# Antibody substitutions at an interface with a HigA antidote protein

The target is a bacterial addiction module antidote protein of the HigA family.

Target sequence: MPNNSMRPIHAGEILREEFLKPLGLSVATLAEFLGIVPDHVHDIISGRCGIIADTALRLAQYFGNSPRFWLELQNTYERQLTKTAHFK

Starting antibody Fv, with heavy chain (HC) and light chain (LC) each numbered sequentially: VH: QVQLQQPGAELVKPGTSMKLSCKASGYDFTSGQIHWVKQRPGQGLEWIGMILPPNGVTKYNENFKSKATLTVDKSSSTAYMQFSSLTSEDSAVYYCVRKLYPDDDDDYDRFYWGQGTTLTVSS VL: DIVLTQSPASLAVSLGQRATISCRASESLDFFGFTELHWYQQKPGQPPKLLIFRVSNLESGIPVRFSGSGSRTDFTLTINPVEADDVATYYCHQSKGFRITFGSGTKLEIK

Backbone model:
Amino acid sequence: MPNNSMRPIHAGEILREEFLKPLGLSVATLAEFLGIVPDHVHDIISGRCGIIADTALRLAQYFGNSPRFWLELQNTYERQLTKTAHFK
Amino acid sequence: QVQLQQPGAELVKPGTSMKLSCKASGYDFTSGQIHWVKQRPGQGLEWIGMILPPNGVTKYNENFKSKATLTVDKSSSTAYMQFSSLTSEDSAVYYCVRKLYPDDDDDYDRFYWGQGTTLTVSS
Amino acid sequence: DIVLTQSPASLAVSLGQRATISCRASESLDFFGFTELHWYQQKPGQPPKLLIFRVSNLESGIPVRFSGSGSRTDFTLTINPVEADDVATYYCHQSKGFRITFGSGTKLEIK
Repeated sequence: MPNNSMRPIHAGEILREEFLKPLGLSVATLAEFLGIVPDHVHDIISGRCGIIADTALRLAQYFGNSPRFWLELQNTYERQLTKTAHFK
Repeated sequence: QVQLQQPGAELVKPGTSMKLSCKASGYDFTSGQIHWVKQRPGQGLEWIGMILPPNGVTKYNENFKSKATLTVDKSSSTAYMQFSSLTSEDSAVYYCVRKLYPDDDDDYDRFYWGQGTTLTVSS
Repeated sequence: DIVLTQSPASLAVSLGQRATISCRASESLDFFGFTELHWYQQKPGQPPKLLIFRVSNLESGIPVRFSGSGSRTDFTLTINPVEADDVATYYCHQSKGFRITFGSGTKLEIK
């Protein structure tokens, strides 16, 4: 079985660690731009809920990257959770 | 269409401060990133830093932290770079550059370049 | 910071021949399956013009004689065949994260 080095990485962890922290950006500030409540952003960055298409579009507008970046991160996480090669 | 308008040239004396402008049009100024790039005559491109227009959050190249301050004015859709105490080493072309994924089927970062401001620092 | 090292600094190529420009990154440019390494052409008095995006994808309106390849830290721009209009300086450019950095540039001349 895979060990900890093979754990799936939620797109929200990447948002927190590679975007929010390096910029010193607060959850409240991001939530305001996204048009969602801060608790929803907390749920995303803690891995309690995923990044859906609308949120991916708004994140891409905010950070200036592609919506596909966010969607592919989320899709990769979900595929790794199912542990089935035919979904790779 | 996306446009970033910069003054063509500025001539200033050493020791002064100066604010270069970059006026955006043709898109939602509160989305994406604004970057600033320096190019001395006959030399390469140097990244100065970037700013997120919605909230003014910045990231700087370490070499430019004490030289440049990036700001935005959302009401005029204008980005600014202010220099502290100009020297002849600051003579260069300065580009503002917008980074954004434009929308639809494109799957890469899109960069829109201003025409550049030629800054000359001379006594 | 990610350093992009281009070689050669200048290159003289006969019309109709192949030009090859290398770009090496100080760390992998892979960012969760995305590689934002781009190639630009710059002529005097003009801002850089995009040629190749995400390593190997040709920008709209750019001739097919331009191509890109590579992965992780090692990337190549190829111009084949070289034409007179290709006299310019070429830069690799990375946009991983919030920092953009450029290679030192390669000046292409016709010999």

All structures are modelled, and the effect of each substitution is inferred from them rather than measured.

## 1. Design at CDR-H2 and CDR-L1

Introduced into the starting antibody, HC Leu52 to Tyr, HC Asn55 to Ile and LC Phe31 to Tyr produce a large predicted loss in binding. The original residues pack against target Phe63, Tyr62 and Glu18, respectively. The variant cannot be placed reliably, so contacts offer no explanation.

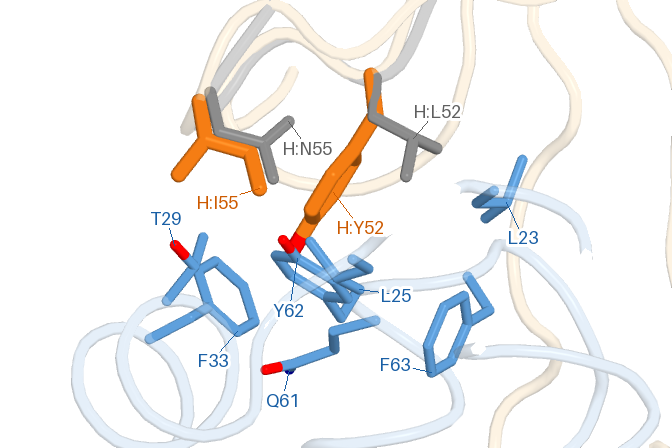
HC Leu52 to Tyr and Asn55 to Ile, overlaid on the starting pose near target Tyr62 and Phe63, with old side chains gray, new ones orange and target residues blue. In every panel, a dashed line is a polar contact in that particular model; the description keeps to bonds found in a majority of the models.

## 2. Design at CDR-H3 and CDR-L1

In silico, HC Tyr101 to Asp with LC Phe31 to Asn should lower affinity. HC Asp101 keeps the packing on target Asn65 and adds a hydrogen bond to its backbone, but LC Asn31 loses target Glu18. One new bond may not repay the removal of two aromatic surfaces.

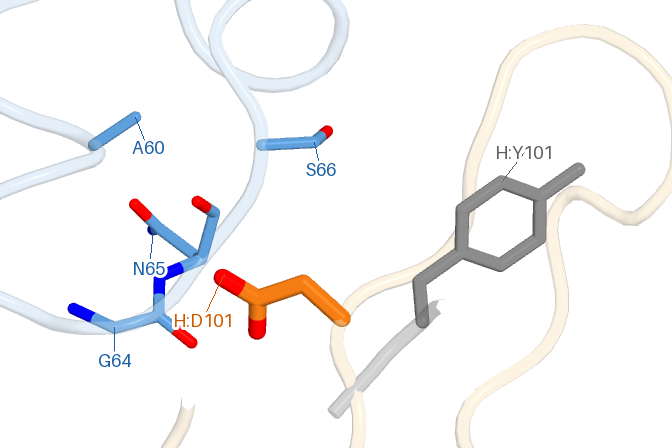
HC Tyr101 to Asp near target Asn65, with the old binder overlaid on the new pose.

## 3. Design at CDR-H1, CDR-L1 and CDR-L3

With HC Ser31 to Leu, LC Phe32 to Tyr and LC Ile100 to Leu, predicted engagement of the target intensifies. HC Leu31 reaches target Gln61, where serine made no steady contact. LC Tyr32 preserves the packing on target Ile14, Glu18 and Leu73 while adding a hydrogen bond to Glu18, a natural partner for its hydroxyl. LC position 100 stays off the interface. Either new contact could contribute, and this design becomes the running best.

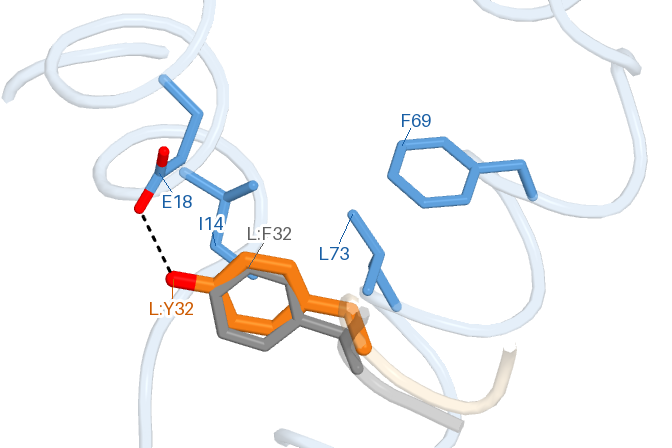
LC Phe32 to Tyr among target Ile14, Glu18, Phe69 and Leu73.

## 4. Design at CDR-H1 and CDR-L1

Introduced into the running best, HC Leu31 to Phe and LC Phe34 to Val produce a predicted gain in binding. The HC ring keeps target Gln61 and extends to Phe33, plausibly burying more nonpolar surface. LC Val34 only grazes target Phe69, against which its predecessor packed. Elsewhere, HC Lys59 gains target Leu23, while HC Leu52 loses Phe63 and HC Tyr101 loses Ala60. The two substitutions, whose effects are not separated, are carried forward.

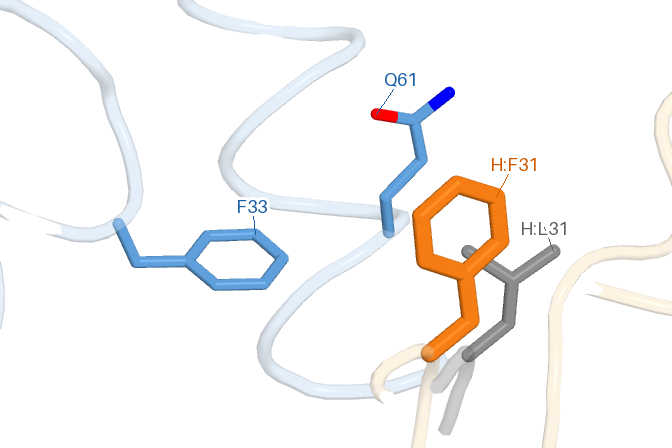
HC Leu31 to Phe beside target Phe33 and Gln61.

## 5. Design at CDR-H3

In silico, HC Tyr101 to Phe with HC Asp109 to Glu should barely alter affinity. HC Phe101 adds target Leu57 to the packing on Ser66 and Pro67, and the longer HC Glu109 keeps Asn65 while hydrogen bonding to the Ser66 backbone. These extra contacts bring no evident benefit, and the running best stands.

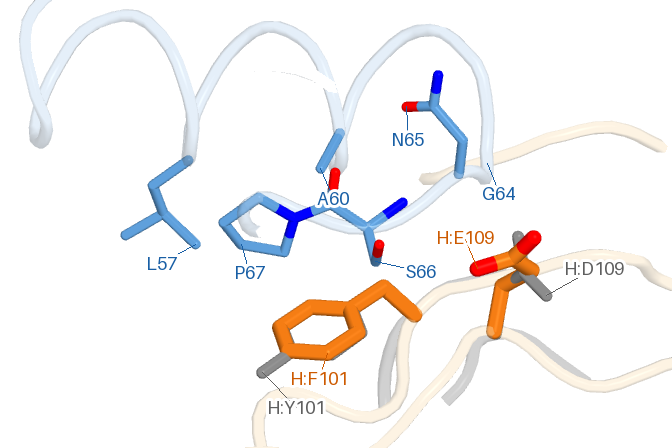
HC Tyr101 to Phe and Asp109 to Glu near target Leu57, Asn65, Ser66 and Pro67.

## 6. Design at CDR-H1 and CDR-H3

Engagement by the HC Phe31 to Val, HC Asp109 to Asn variant is predicted to wane sharply. The shorter valine holds target Gln61 but no longer reaches Phe33, and HC Asn109 merely brushes target Gly64 to Ser66, where aspartate packed on Asn65. Either loosened contact may matter.

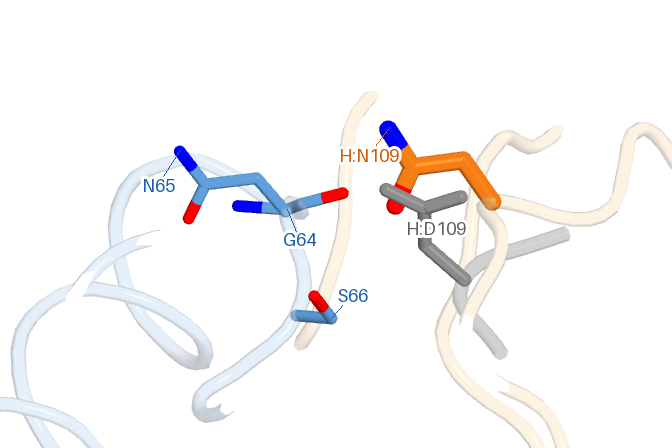
HC Asp109 to Asn beside target Gly64, Asn65 and Ser66.

## 7. Design at CDR-H1

Introduced into the running best, HC Thr30 to Ile and HC Gln33 to Asp produce a large computed loss in binding. HC position 30 is marginal before and after, but HC Gln33 hydrogen bonds to the target Phe63 backbone, which the shorter, charged aspartate fails to do. The pose shifts, moving HC Phe31 from target Phe33 and Gln61 to Gly64.

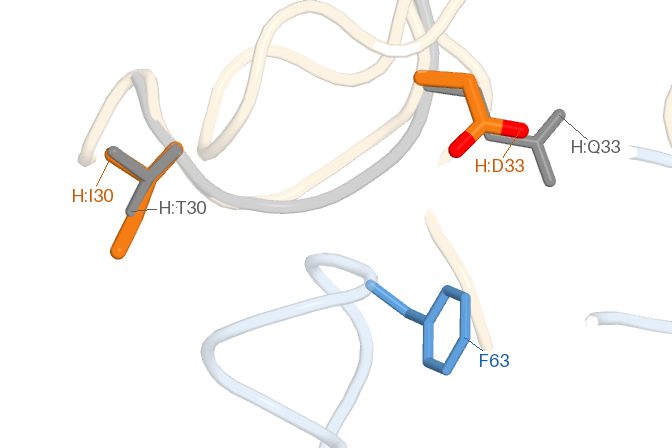
HC Thr30 to Ile and Gln33 to Asp with target Phe63, the old binder overlaid on the new pose.

## 8. Design across the heavy-chain loops

In silico, HC Gly32 to Asn, Lys59 to Tyr and Asp109 to Tyr should greatly lower affinity. HC Gly32 forms backbone hydrogen bonds with target Gln61 and Tyr62; asparagine forms neither, perhaps because a side chain prevents so close an approach. HC Tyr59 keeps target Leu23 but forfeits lysine's bond to the Pro22 backbone, and HC Tyr109 leaves Asn65.

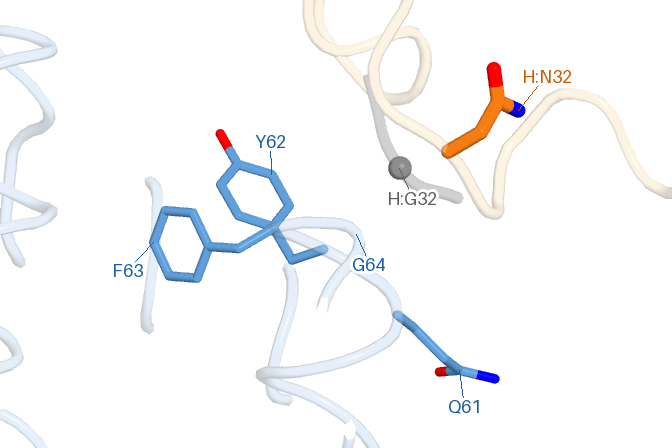
HC Gly32 to Asn beside target Gln61 to Gly64.

## 9. Design at CDR-H1 and CDR-L1

With HC Phe31 to Gln and LC Tyr32 to Phe, modelled engagement falls steeply. HC Gln31 leaves target Phe33 and Gln61. Lacking the hydroxyl, LC Phe32 loses the bond to target Glu18 and lies against Ile9, Glu13 and Ile14. In the shifted pose, HC Gln33 also loses the target Phe63 backbone.

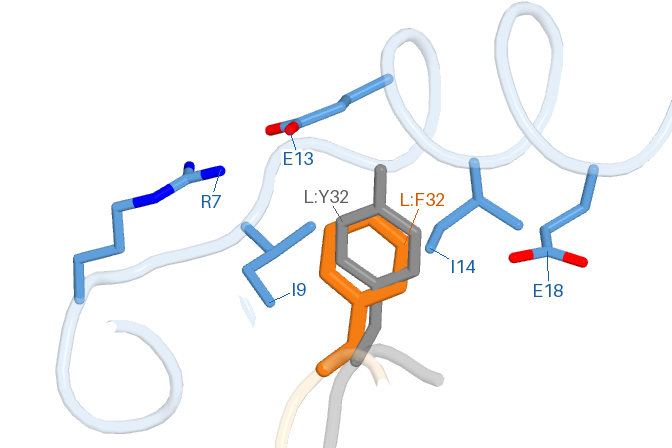
LC Tyr32 to Phe near target Ile9, Glu13, Ile14 and Glu18, with the old binder overlaid on the new pose.

## 10. Design at CDR-H1, CDR-H3 and CDR-L1

Introduced into the running best, HC Phe31 to Thr, HC Leu100 to Val and LC Phe31 to Ser produce no net change in predicted binding. HC Thr31 gives up target Phe33 and Gln61, and HC Val100 loses a faint contact with Gly64. LC Ser31 trades packing on target Glu18, Phe19 and Phe69 for a hydrogen bond to Glu18. The pose shifts much as in design 9, so the contacts do not readily explain this tolerance, although the new bond may compensate. The running best is retained.

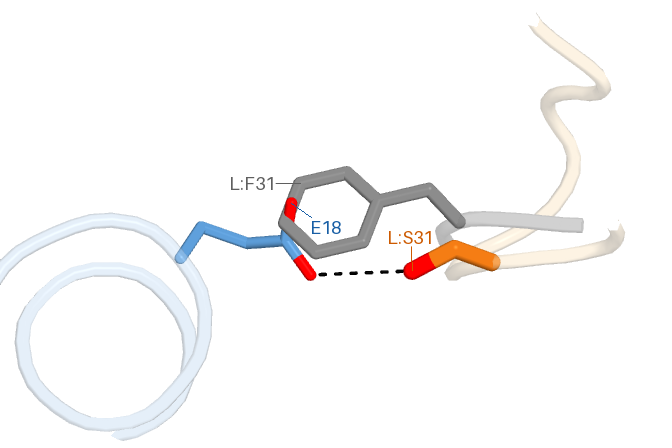
LC Phe31 to Ser beside target Glu18, with the old binder overlaid on the new pose.

## 11. Design at CDR-H2, CDR-H3 and CDR-L1

In silico, HC Pro54 to Tyr, HC Asp107 to Ser and LC Tyr32 to Leu should lower affinity substantially. HC Tyr54 keeps target Phe33 but exchanges Tyr62 for Gln61 as the pose shifts, and HC Ser107 loses only glancing contacts. LC Leu32 packs on target Ile14, Phe69 and Leu73 but cannot hydrogen bond to Glu18, suggesting that nonpolar packing alone serves this site less well.

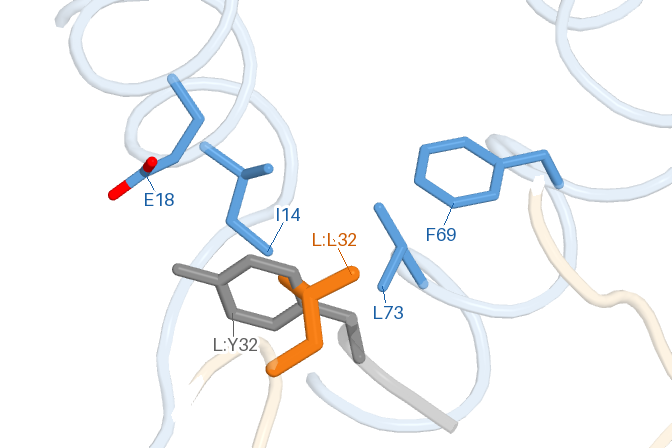
LC Tyr32 to Leu among target Ile14, Glu18, Phe69 and Leu73.

## 12. Design at CDR-H2, CDR-H3 and CDR-L3

Engagement by the variant carrying HC Pro54 to Ala, HC Leu100 to Val and LC Phe98 to Val is expected to weaken markedly. HC Ala54 loses proline's packing on target Phe33 and Tyr62. LC Val98 meets target Pro22 and Leu23, whereas phenylalanine spanned Phe19, Leu23 and Phe63. The antibody adopts a different pose. Since design 10 tolerates HC Val100, the other two truncations are likelier causes.

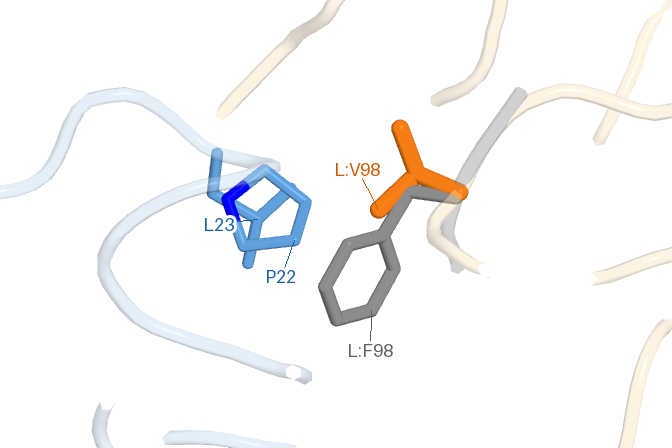
LC Phe98 to Val near target Pro22 and Leu23, with the old binder overlaid on the new pose.

## 13. Design at CDR-H1 and CDR-L1

Introduced into the running best, HC Phe31 to Glu, HC Gly32 to Tyr and LC Tyr32 to Leu produce a large predicted loss in binding. The pose shifts, and both HC residues abandon target Gln61 for slight contact around Gly64. LC Leu32 packs on target Ile14 and Phe69, again without the Glu18 bond. Both chains thus lose anchoring contacts.

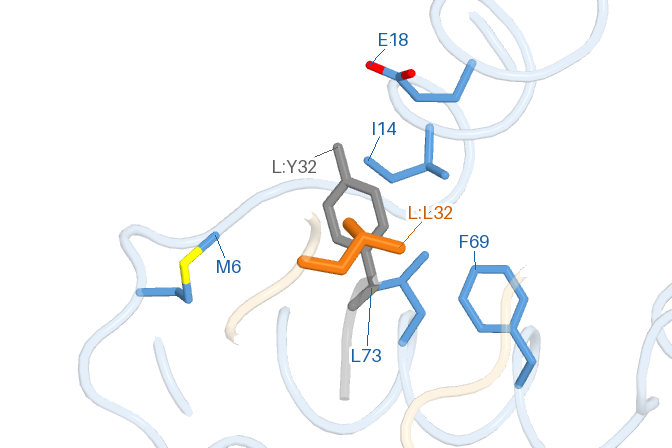
LC Tyr32 to Leu near target Ile14, Glu18 and Phe69.

## 14. Design at CDR-H1

In silico, HC Gly32 to Arg with HC Gln33 to Glu should sharply reduce affinity. Their hydrogen bonds to the backbone of target Gln61, Tyr62 and Phe63 disappear, and the shifted pose pulls HC Phe31 off target Phe33. Arginine may crowd the approach, while glutamate lacks glutamine's hydrogen-bond donor.

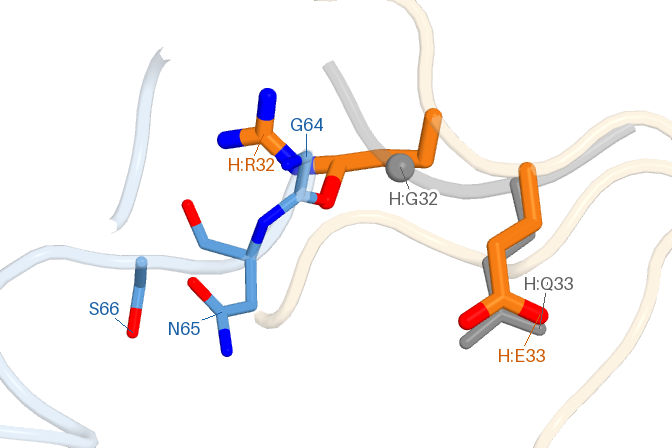
HC Gly32 to Arg and Gln33 to Glu near target Gly64 to Ser66, with the old binder overlaid on the new pose.

## 15. Design at CDR-H3

With HC Tyr101 to Phe and HC Asp109 to Ser, predicted engagement persists essentially unchanged. HC Phe101 keeps target Ser66 and Pro67 and adds Leu57, Ala60 and Gln61, while HC Ser109 still packs on Asn65. Neither the tyrosine hydroxyl nor the aspartate charge appears essential in this pairing. The running best stays.

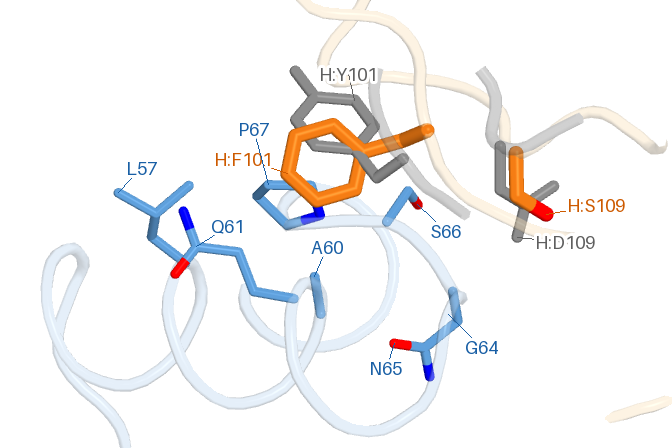
HC Tyr101 to Phe and Asp109 to Ser near target Leu57, Ala60, Gln61 and Asn65 to Pro67.

## 16. Design at CDR-H1 and CDR-H3

Introduced into the running best, HC Gly32 to Tyr, Leu100 to His and Tyr101 to Ile produce a large computed loss in binding. HC Tyr32 and His100 make no steady contact, and HC Ile101 moves from target Ser66 and Pro67 to Asn65 as the pose shifts. Losing glycine's backbone bonds is again a plausible contributor.

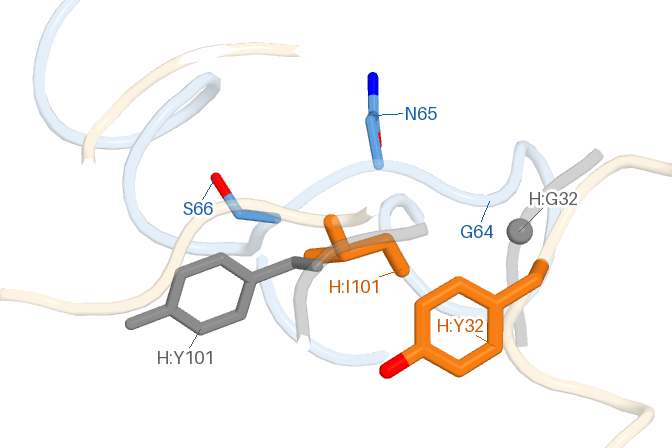
HC Tyr101 to Ile and Gly32 to Tyr near target Gly64 to Ser66, with the old binder overlaid on the new pose.

## What the predictions favor

Design 4 is the overall best, with a confidently modelled interface and far better predicted binding than the start. It carries HC Phe31 and LC Tyr32, Val34 and Leu100.

Its sequences: VH: QVQLQQPGAELVKPGTSMKLSCKASGYDFTFGQIHWVKQRPGQGLEWIGMILPPNGVTKYNENFKSKATLTVDKSSSTAYMQFSSLTSEDSAVYYCVRKLYPDDDDDYDRFYWGQGTTLTVSS VL: DIVLTQSPASLAVSLGQRATISCRASESLDFYGVTELHWYQQKPGQPPKLLIFRVSNLESGIPVRFSGSGSRTDFTLTINPVEADDVATYYCHQSKGFRLTFGSGTKLEIK

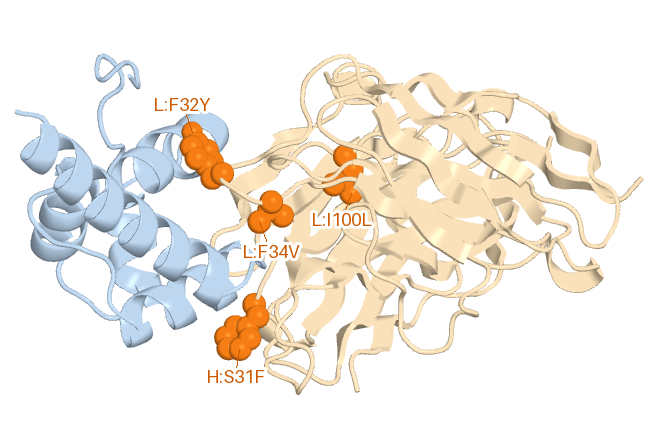
The final complex, with the target pale blue, the binder pale orange and side chains that differ from the start as orange spheres.

The predictions favor a close approach to the backbone of target Gln61 to Phe63, through glycine at HC 32 and glutamine at HC 33. Alongside, HC Phe31 and Pro54 cover target Phe33, although HC Thr31 is tolerated in one combination. On the light chain, they favor tyrosine at LC 32, combining packing on target Ile14 and Leu73 with a hydrogen bond to Glu18, and phenylalanine at LC 98 against target Phe19, Leu23 and Phe63. Near target Asn65 to Pro67, HC 101 accepts either tyrosine or phenylalanine, and extra contacts bring no predicted gain.

Side chains at HC 32, acids at HC 33, and replacement of HC Pro54, LC Tyr32 or LC Phe98 are best avoided. Each accompanies large predicted losses, though always together with other substitutions.